A nanobody against a GNAT family acetyltransferase

The target was an acetyltransferase (GNAT) family protein from Cuneatibacter caecimuris, or possibly one domain of it: MNVIGLITEENIIWAARIHSASWKESHKEICSEPFLERHTVDSQIQYIQKEISRGKKFYMLTDGEPVGIISVDVNLIENLYVLPEQQRKGYGTSLLRWAVSRCSGIPTLWILSTNTAARCLYEKEGFRLTGKIHPLSETLTELEMAMHTAKRRILL

The starting binder was a nanobody (VHH) of 118 residues: QVQLQESGGGLVQAGGSLRLSCAGSGRTDSILIMAWFRQAPGKEREFVSSIDLDRGSTVYRDSVKGRFTIARDNAANAVYLQMNSLKPEDTAVYYCAAYDLFSGRTYWGQGTQVTVSS

Predicted complex (target, then binder):
Amino acid sequence: MNVIGLITEENIIWAARIHSASWKESHKEICSEPFLERHTVDSQIQYIQKEISRGKKFYMLTDGEPVGIISVDVNLIENLYVLPEQQRKGYGTSLLRWAVSRCSGIPTLWILSTNTAARCLYEKEGFRLTGKIHPLSETLTELEMAMHTAKRRILL
Amino acid sequence: QVQLQESGGGLVQAGGSLRLSCAGSGRTDSILIMAWFRQAPGKEREFVSSIDLDRGSTVYRDSVKGRFTIARDNAANAVYLQMNSLKPEDTAVYYCAAYDLFSGRTYWGQGTQVTVSS
């Protein structure tokens, strides 16, 4: 049974564990081992606590156990992570749709250019590249995506 | 979560030099990439240079290659942009940006003005 709920002080440690595990797995080909070791559960608790205090909403998906997280800052969707062993089971889609439902305006997000799996997911859910980019390095560029206005008409 | 402070801007004659600095505060240990962007009046913000803080690799916009150098300041959580052989077309507000791998989010400074007079 899938339940999506707010991250609060009561469940933040589970959210931080999901973030840390998913981040390390997804970044071990991008980052050095010393850089990866900086990403601790404690550091993620502090990050999430600070962002919540600034008004960002974090959500956790539970299906018998905690499996994934996402955050929303007004219309900006961030921090979509699903535990590596729980991927490709539709949890990412469920979290994304939940976050879209929480946006009052046009849902927007940024992805790394190398993240083709996330881009596939976002495009299937109605996000399209806006053309805004942030070059970061030789191999990494941030790409902005937004949900096209045609999606509002589909909801009729 | 990450606060960025630029400094070092100012007025300089063409052919001169300036050094911009960007200091990060708050939670900076997850910043993978720091970058400089600039925006001239009436134009869109454009990429200038970046440095990968983990591997040390650098990227430059073609128009600044050989004139600008981005480097990490090992004595501080900071990066700088050494700008040599400045031209009037380098006049802009220069913004520091930091890409945080933990959040997947870019943080921006408030900018510092660089004016190059002929």

On the target, one part of the site was mostly helical and included Trp23, His27, Phe35, Arg38 and Tyr47, with Cys31 and Ser32 in a loop. The binder met it with its three CDR loops. Another part, running from His134 to Glu142 with Leu112 nearby, faced CDR residues and the binder's framework residues Phe37, Phe47 and Trp108. Residues are numbered sequentially along each chain, not by an antibody scheme.

All structures and binding effects described here were computed, and none was measured. Each variant was built on the best design so far, called the current lead, and compared with it.

The first variant carried S30R in CDR1, where the binder's Ser30 only grazed the target's Phe35. The calculation neither favored nor disfavored it, and the starting design remained the lead. The arginine brushed the target's Phe35 and Gln44 but made no firm contact. Position 30 probably lay too near the edge of the interface for the longer side chain to matter.

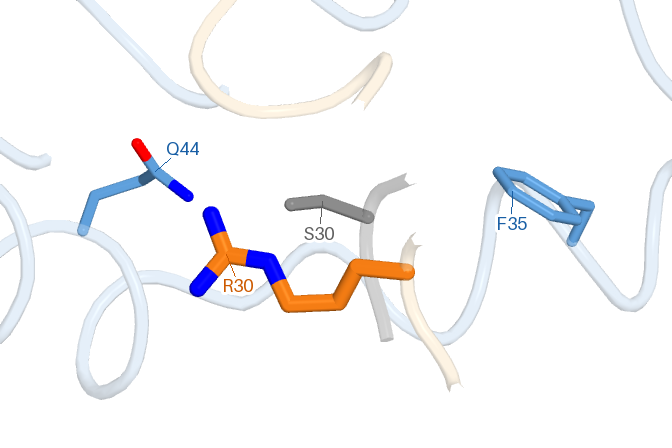
S30R is shown near the target's Phe35 and Gln44, with the old side chain in gray, the new one in orange and target residues in blue. In every panel, a dashed line is a polar contact in that particular model; only those that persist from model to model count as bonds in the text.

Y99L changed a CDR3 tyrosine that lay against the target's Leu112, Leu136 and Glu142. The mutation was predicted to be harmless, though no improvement, and was not kept. Leucine held on to Leu136 alone, while the binder's Gln1 gained a hydrogen bond to the target's Glu51. This suggested that hydrophobic contact with Leu136 was the main service of position 99, and that an aromatic ring was optional.

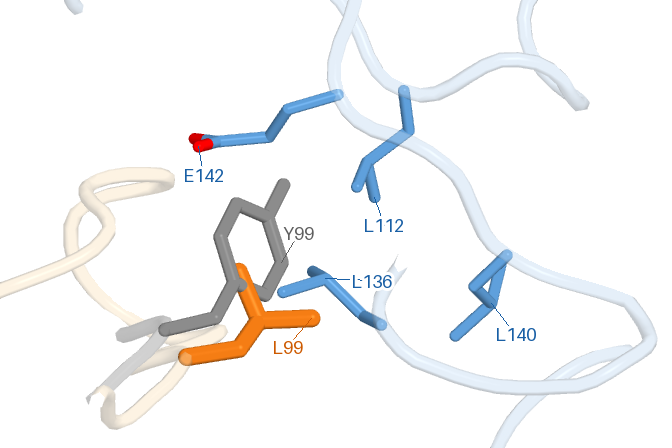
Y99L is shown with the target's Leu112, Leu136, Leu140 and Glu142.

In CDR2, the binder's Asp54 hydrogen-bonded to both the side chain and the backbone of the target's Ser32, and rested against that serine and Phe35. D54M replaced it with methionine. This variant was disfavored by the calculation and dropped. The model could not place it on the target with confidence, so there were no new contacts to read. Methionine has no counterpart to the carboxylate, and losing the hydrogen bonds was a plausible cause.

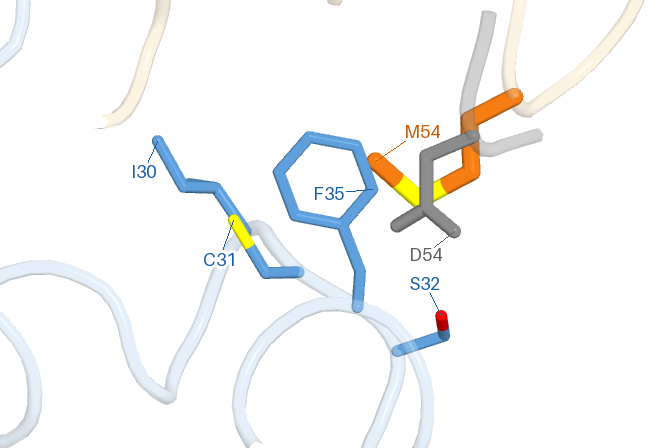
D54M is shown with the target's Ile30, Cys31, Ser32 and Phe35.

D54S put a small polar side chain in place of the same aspartate, the partner of the target's Ser32. It was predicted to diminish binding, and the lead stood. Here too the binding geometry was uncertain. Serine can form hydrogen bonds, but it is shorter and uncharged, so polarity alone was apparently not enough.

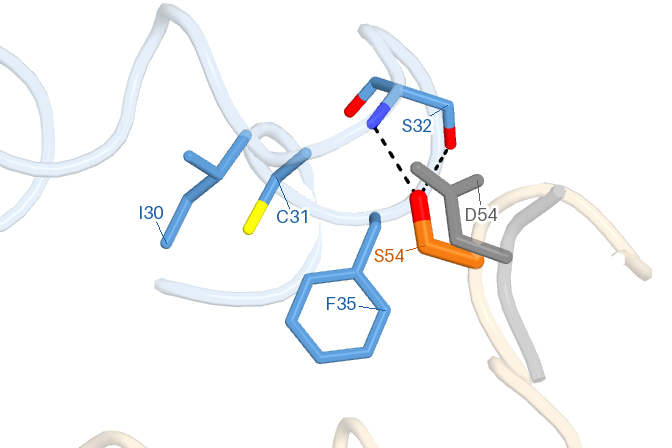
D54S is shown beside the target's Ile30, Cys31, Ser32 and Phe35.

The next variant combined L32Y and Y99K. The binder's Leu32, in CDR1, had touched the target's Phe35, and its Tyr99 had touched Leu112, Leu136 and Glu142. Together the mutations were predicted to be harmful, and neither was kept. No reliable arrangement of the complex emerged. Tyrosine might have crowded Phe35, or lysine might have brought a charge too near the leucines, but the two effects could not be separated.

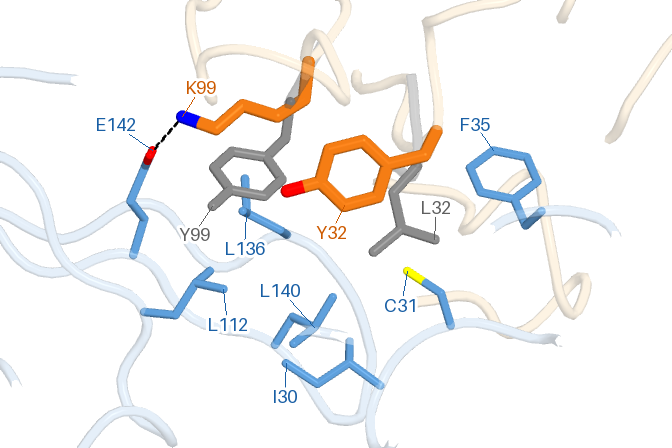
L32Y and Y99K are shown with target residues including Phe35, Leu112, Leu136 and Glu142.

S103P altered a CDR3 serine that sat against the target's Tyr47. It was predicted to boost binding greatly, and this variant became the current lead. Proline sat against the same tyrosine, and the contacts did not explain the gain. One possibility was that a compact nonpolar side chain suited the aromatic ring better than a hydroxyl did, since burying a hydroxyl without a partner is costly.

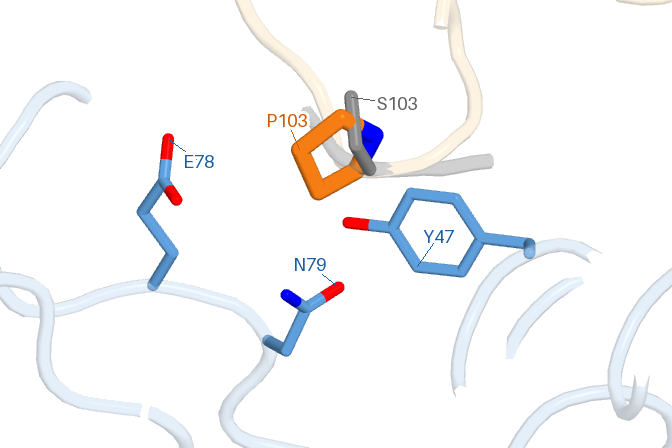
S103P is shown with the target's Tyr47, Glu78 and Asn79.

S30V and P103Y were then made together. In the lead, the binder's Ser30 lightly touched the target's Phe35 and His39, and Pro103 lay on Tyr47. The calculation strongly disfavored the pair, so Pro103 and Ser30 stayed. Val30 merely grazed Phe35. Tyr103 still lay on Tyr47, hydrogen-bonded to it through its own backbone, and formed a hydrogen bond to the backbone of the target's Ser43. Elsewhere in CDR3, Phe102 gained contact with Phe35 while Leu101 lost it, and Thr106 lost its hydrogen bond to the target's Glu142. The bulky tyrosine may have shifted the loop, although the valine could not be cleared of blame. New hydrogen bonds evidently did not guarantee a better prediction.

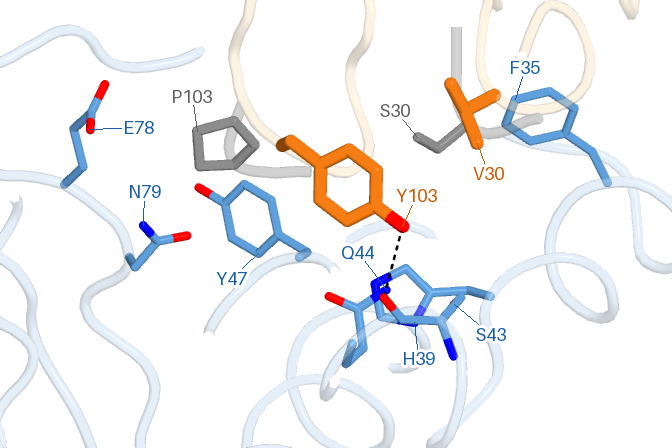
S30V and P103Y are shown with target residues including Phe35, His39, Ser43 and Tyr47.

P103A exchanged the proline on the target's Tyr47 for alanine. This was predicted to be helpful, and the variant took over as the current lead. Alanine kept the contact with Tyr47, while the binder's Leu101 gained contact with the target's Ile30 and its Phe102 with Phe35. Proline's rigidity was therefore unlikely to be what the position needed. A small nonpolar side chain fitted the results better, with alanine perhaps letting its neighbors settle closer to the target.

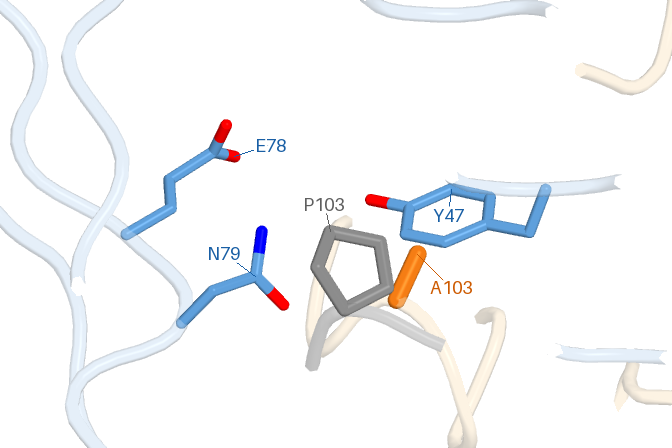
P103A is shown next to the target's Tyr47, Glu78 and Asn79.

D54V placed a branched hydrophobic residue where the binder's Asp54 bonded to the target's Ser32 and touched Phe35. Predicted binding was sharply diminished, and the mutation was discarded. The model found no placement it could trust. Valine is close to aspartate in size but cannot hydrogen-bond through its side chain, which again pointed to the bonds with Ser32.

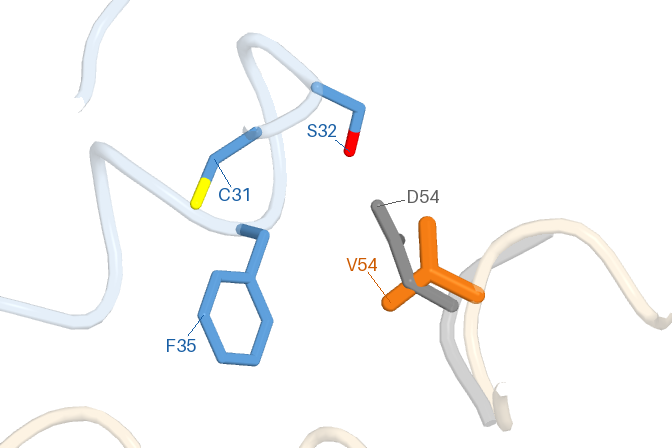
D54V is shown with the target's Cys31, Ser32 and Phe35.

Two CDR3 mutations, L101V and T106I, came next. The binder's Leu101 made a backbone hydrogen bond to the target's Trp23 and nestled among Trp23, His27, Ile30, Cys31 and Phe35, while Thr106 hydrogen-bonded to Glu142. The calculation favored the combination, and both mutations passed into the current lead. Val101 kept the backbone bond and the contacts with Trp23, Cys31 and Phe35, but no longer reached His27 or Ile30. Ile106 gave up the hydrogen bond and instead lay against His134, Leu136 and Glu142. In CDR1, Arg27 gained contact with the target's Tyr47 and Leu32 with Cys31, whereas the binder's Tyr99 lost touch with Glu142. Added nonpolar packing may have outweighed the lost bond, but neither mutation was tested alone, so the credit belonged to the pair.

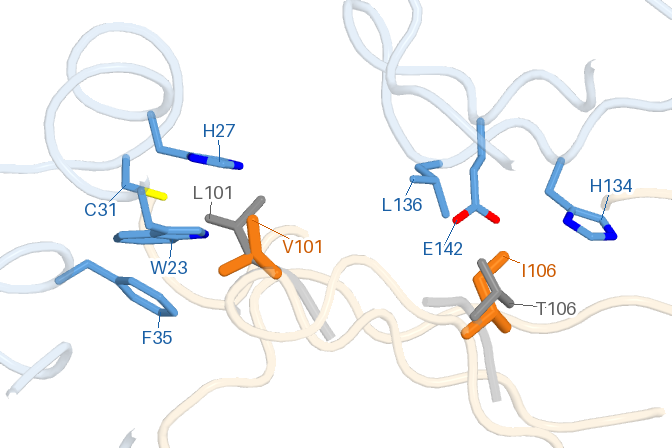
L101V and T106I are shown with target residues including Trp23, Cys31, Phe35, His134, Leu136 and Glu142.

D54F introduced an aromatic ring in place of the aspartate that bonded to the target's Ser32 and touched Phe35. It was predicted to be very harmful and was not adopted. Phenylalanine did lie against the target's Phe35 and Arg38, but the bonds to Ser32 were gone, and the binder's Leu32 lost its contacts with Cys31 and Phe35. Along with methionine, serine and valine, this suggested that the carboxylate's fit to Ser32 was hard to replace.

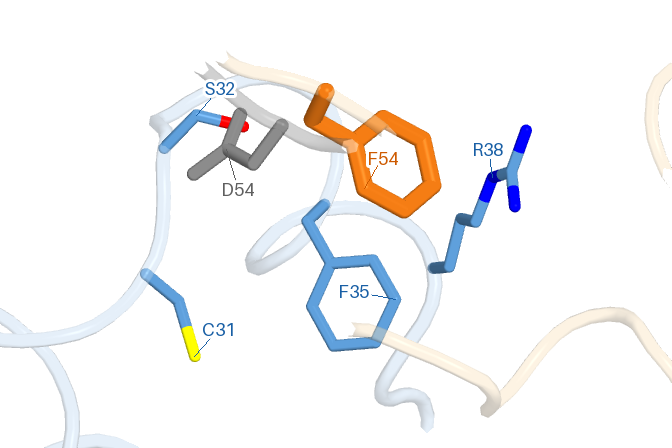
D54F is shown with the target's Cys31, Ser32, Phe35 and Arg38.

Y99R changed the binder's Tyr99, which now rested on the target's Leu112 and Leu136. The variant was heavily disfavored by the calculation, leaving the lead unchanged. Arginine formed a salt bridge with Glu142 and still touched Leu136, but lost Leu112. The binder's Ile106 also lost Leu136, its Val101 lost Cys31, and its Arg105 came near the like-charged target residue Arg54. The salt bridge probably could not repay the cost of putting a charge into a hydrophobic patch. That reading fitted the tolerance for leucine and the result of the lysine-containing variant.

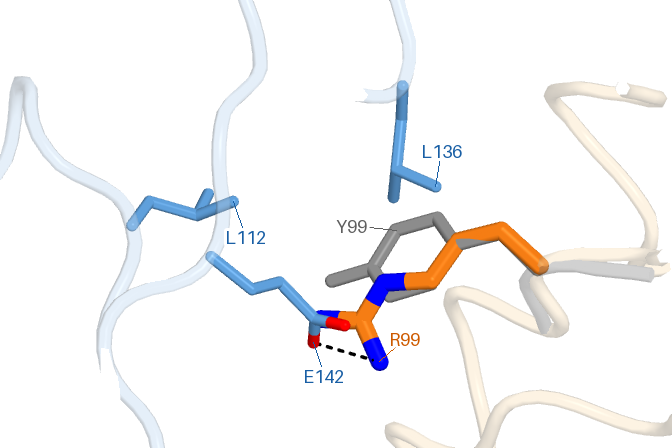
Y99R is shown with the target's Leu112, Leu136 and Glu142.

D29E lengthened a CDR1 aspartate that hydrogen-bonded through its backbone to the target's Arg38. Predicted binding was essentially unchanged, and Asp29 was retained. Glutamate made the same bond, as might be expected when the contact uses main-chain atoms and the charge is preserved.

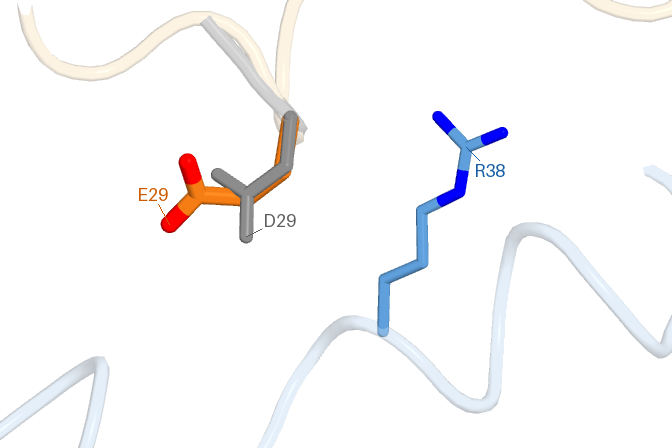
D29E is shown beside the target's Arg38.

F102Y added a hydroxyl to a CDR3 ring that sat among the target's Trp23, Phe35, Arg38 and His39. The mutation was predicted to diminish binding and was left out. Tyrosine kept Trp23 and His39 but lost Phe35 and Arg38, and it gained no hydrogen bond. The hydroxyl probably had neither room nor a partner, forcing the ring to shift.

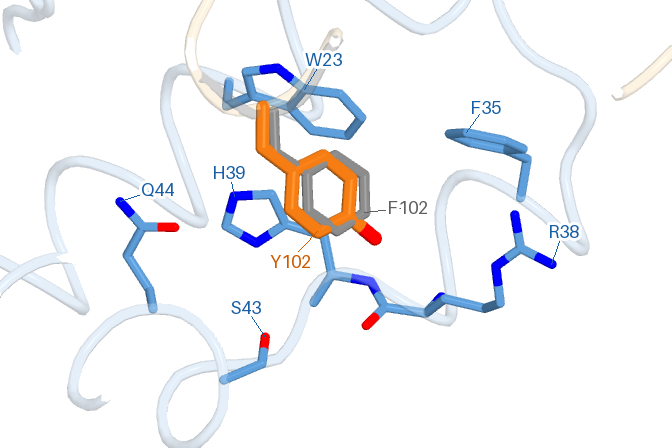
F102Y is shown with target residues including Trp23, Phe35, Arg38 and His39.

G104H gave a side chain to a CDR3 glycine that made only faint contact with the target's Glu142. The calculation disfavored it, so the glycine stayed. Histidine hydrogen-bonded to the target's His27, and the binder's Tyr99 regained Glu142. However, the binder's Arg27 lost the target's Tyr47, and Val101 lost Cys31. The added bulk, or the loss of glycine's backbone freedom, may have disturbed the loop's fit.

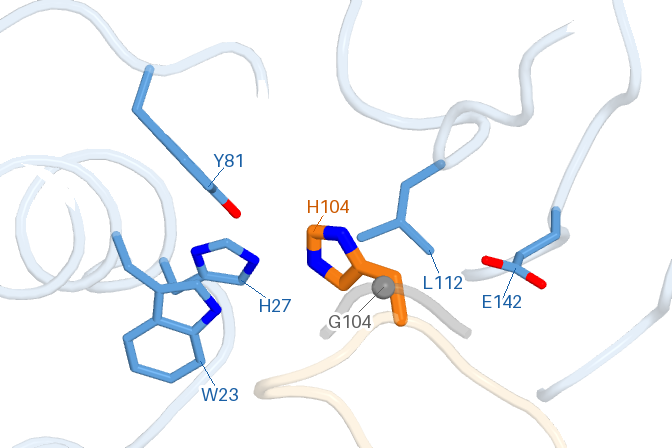
G104H is shown with target residues including Trp23, His27 and Glu142.

The best design overall carried L101V, S103A and T106I, all in CDR3. It was strongly favored over the starting design by the calculation, and its interface was modelled with confidence. Its sequence was: QVQLQESGGGLVQAGGSLRLSCAGSGRTDSILIMAWFRQAPGKEREFVSSIDLDRGSTVYRDSVKGRFTIARDNAANAVYLQMNSLKPEDTAVYYCAAYDVFAGRIYWGQGTQVTVSS

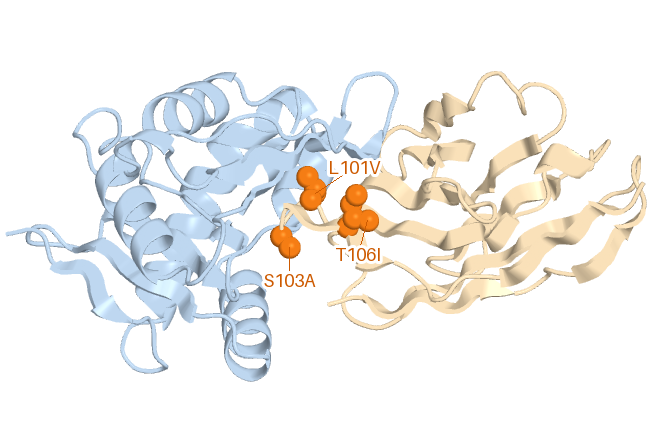
The whole final complex is shown with the target in pale blue, the binder in pale orange and the side chains that differ from the start as orange spheres.

For this target, the predictions favored a binder with aspartate at position 54, hydrogen-bonded to the target's Ser32, and a largely nonpolar CDR3. They favored phenylalanine at 102 among the target's Trp23, Phe35, Arg38 and His39, a small nonpolar residue at 103 against Tyr47, and glycine over histidine at 104. Valine at 101, against Trp23, and isoleucine at 106, against His134 and Leu136, were favored as a pair. At position 99, tyrosine or leucine suited the target's Leu136. The framework contacts with the target's His134 and Pro135 persisted but were never varied, and the single mutations at binder positions 29 and 30 made little difference.

The predictions argued against replacing the binder's Asp54, putting a positive charge at 99, adding a hydroxyl at 102, or adding bulk at 104 and probably at 103. A new hydrogen bond or salt bridge was not favored when it came at the expense of existing packing.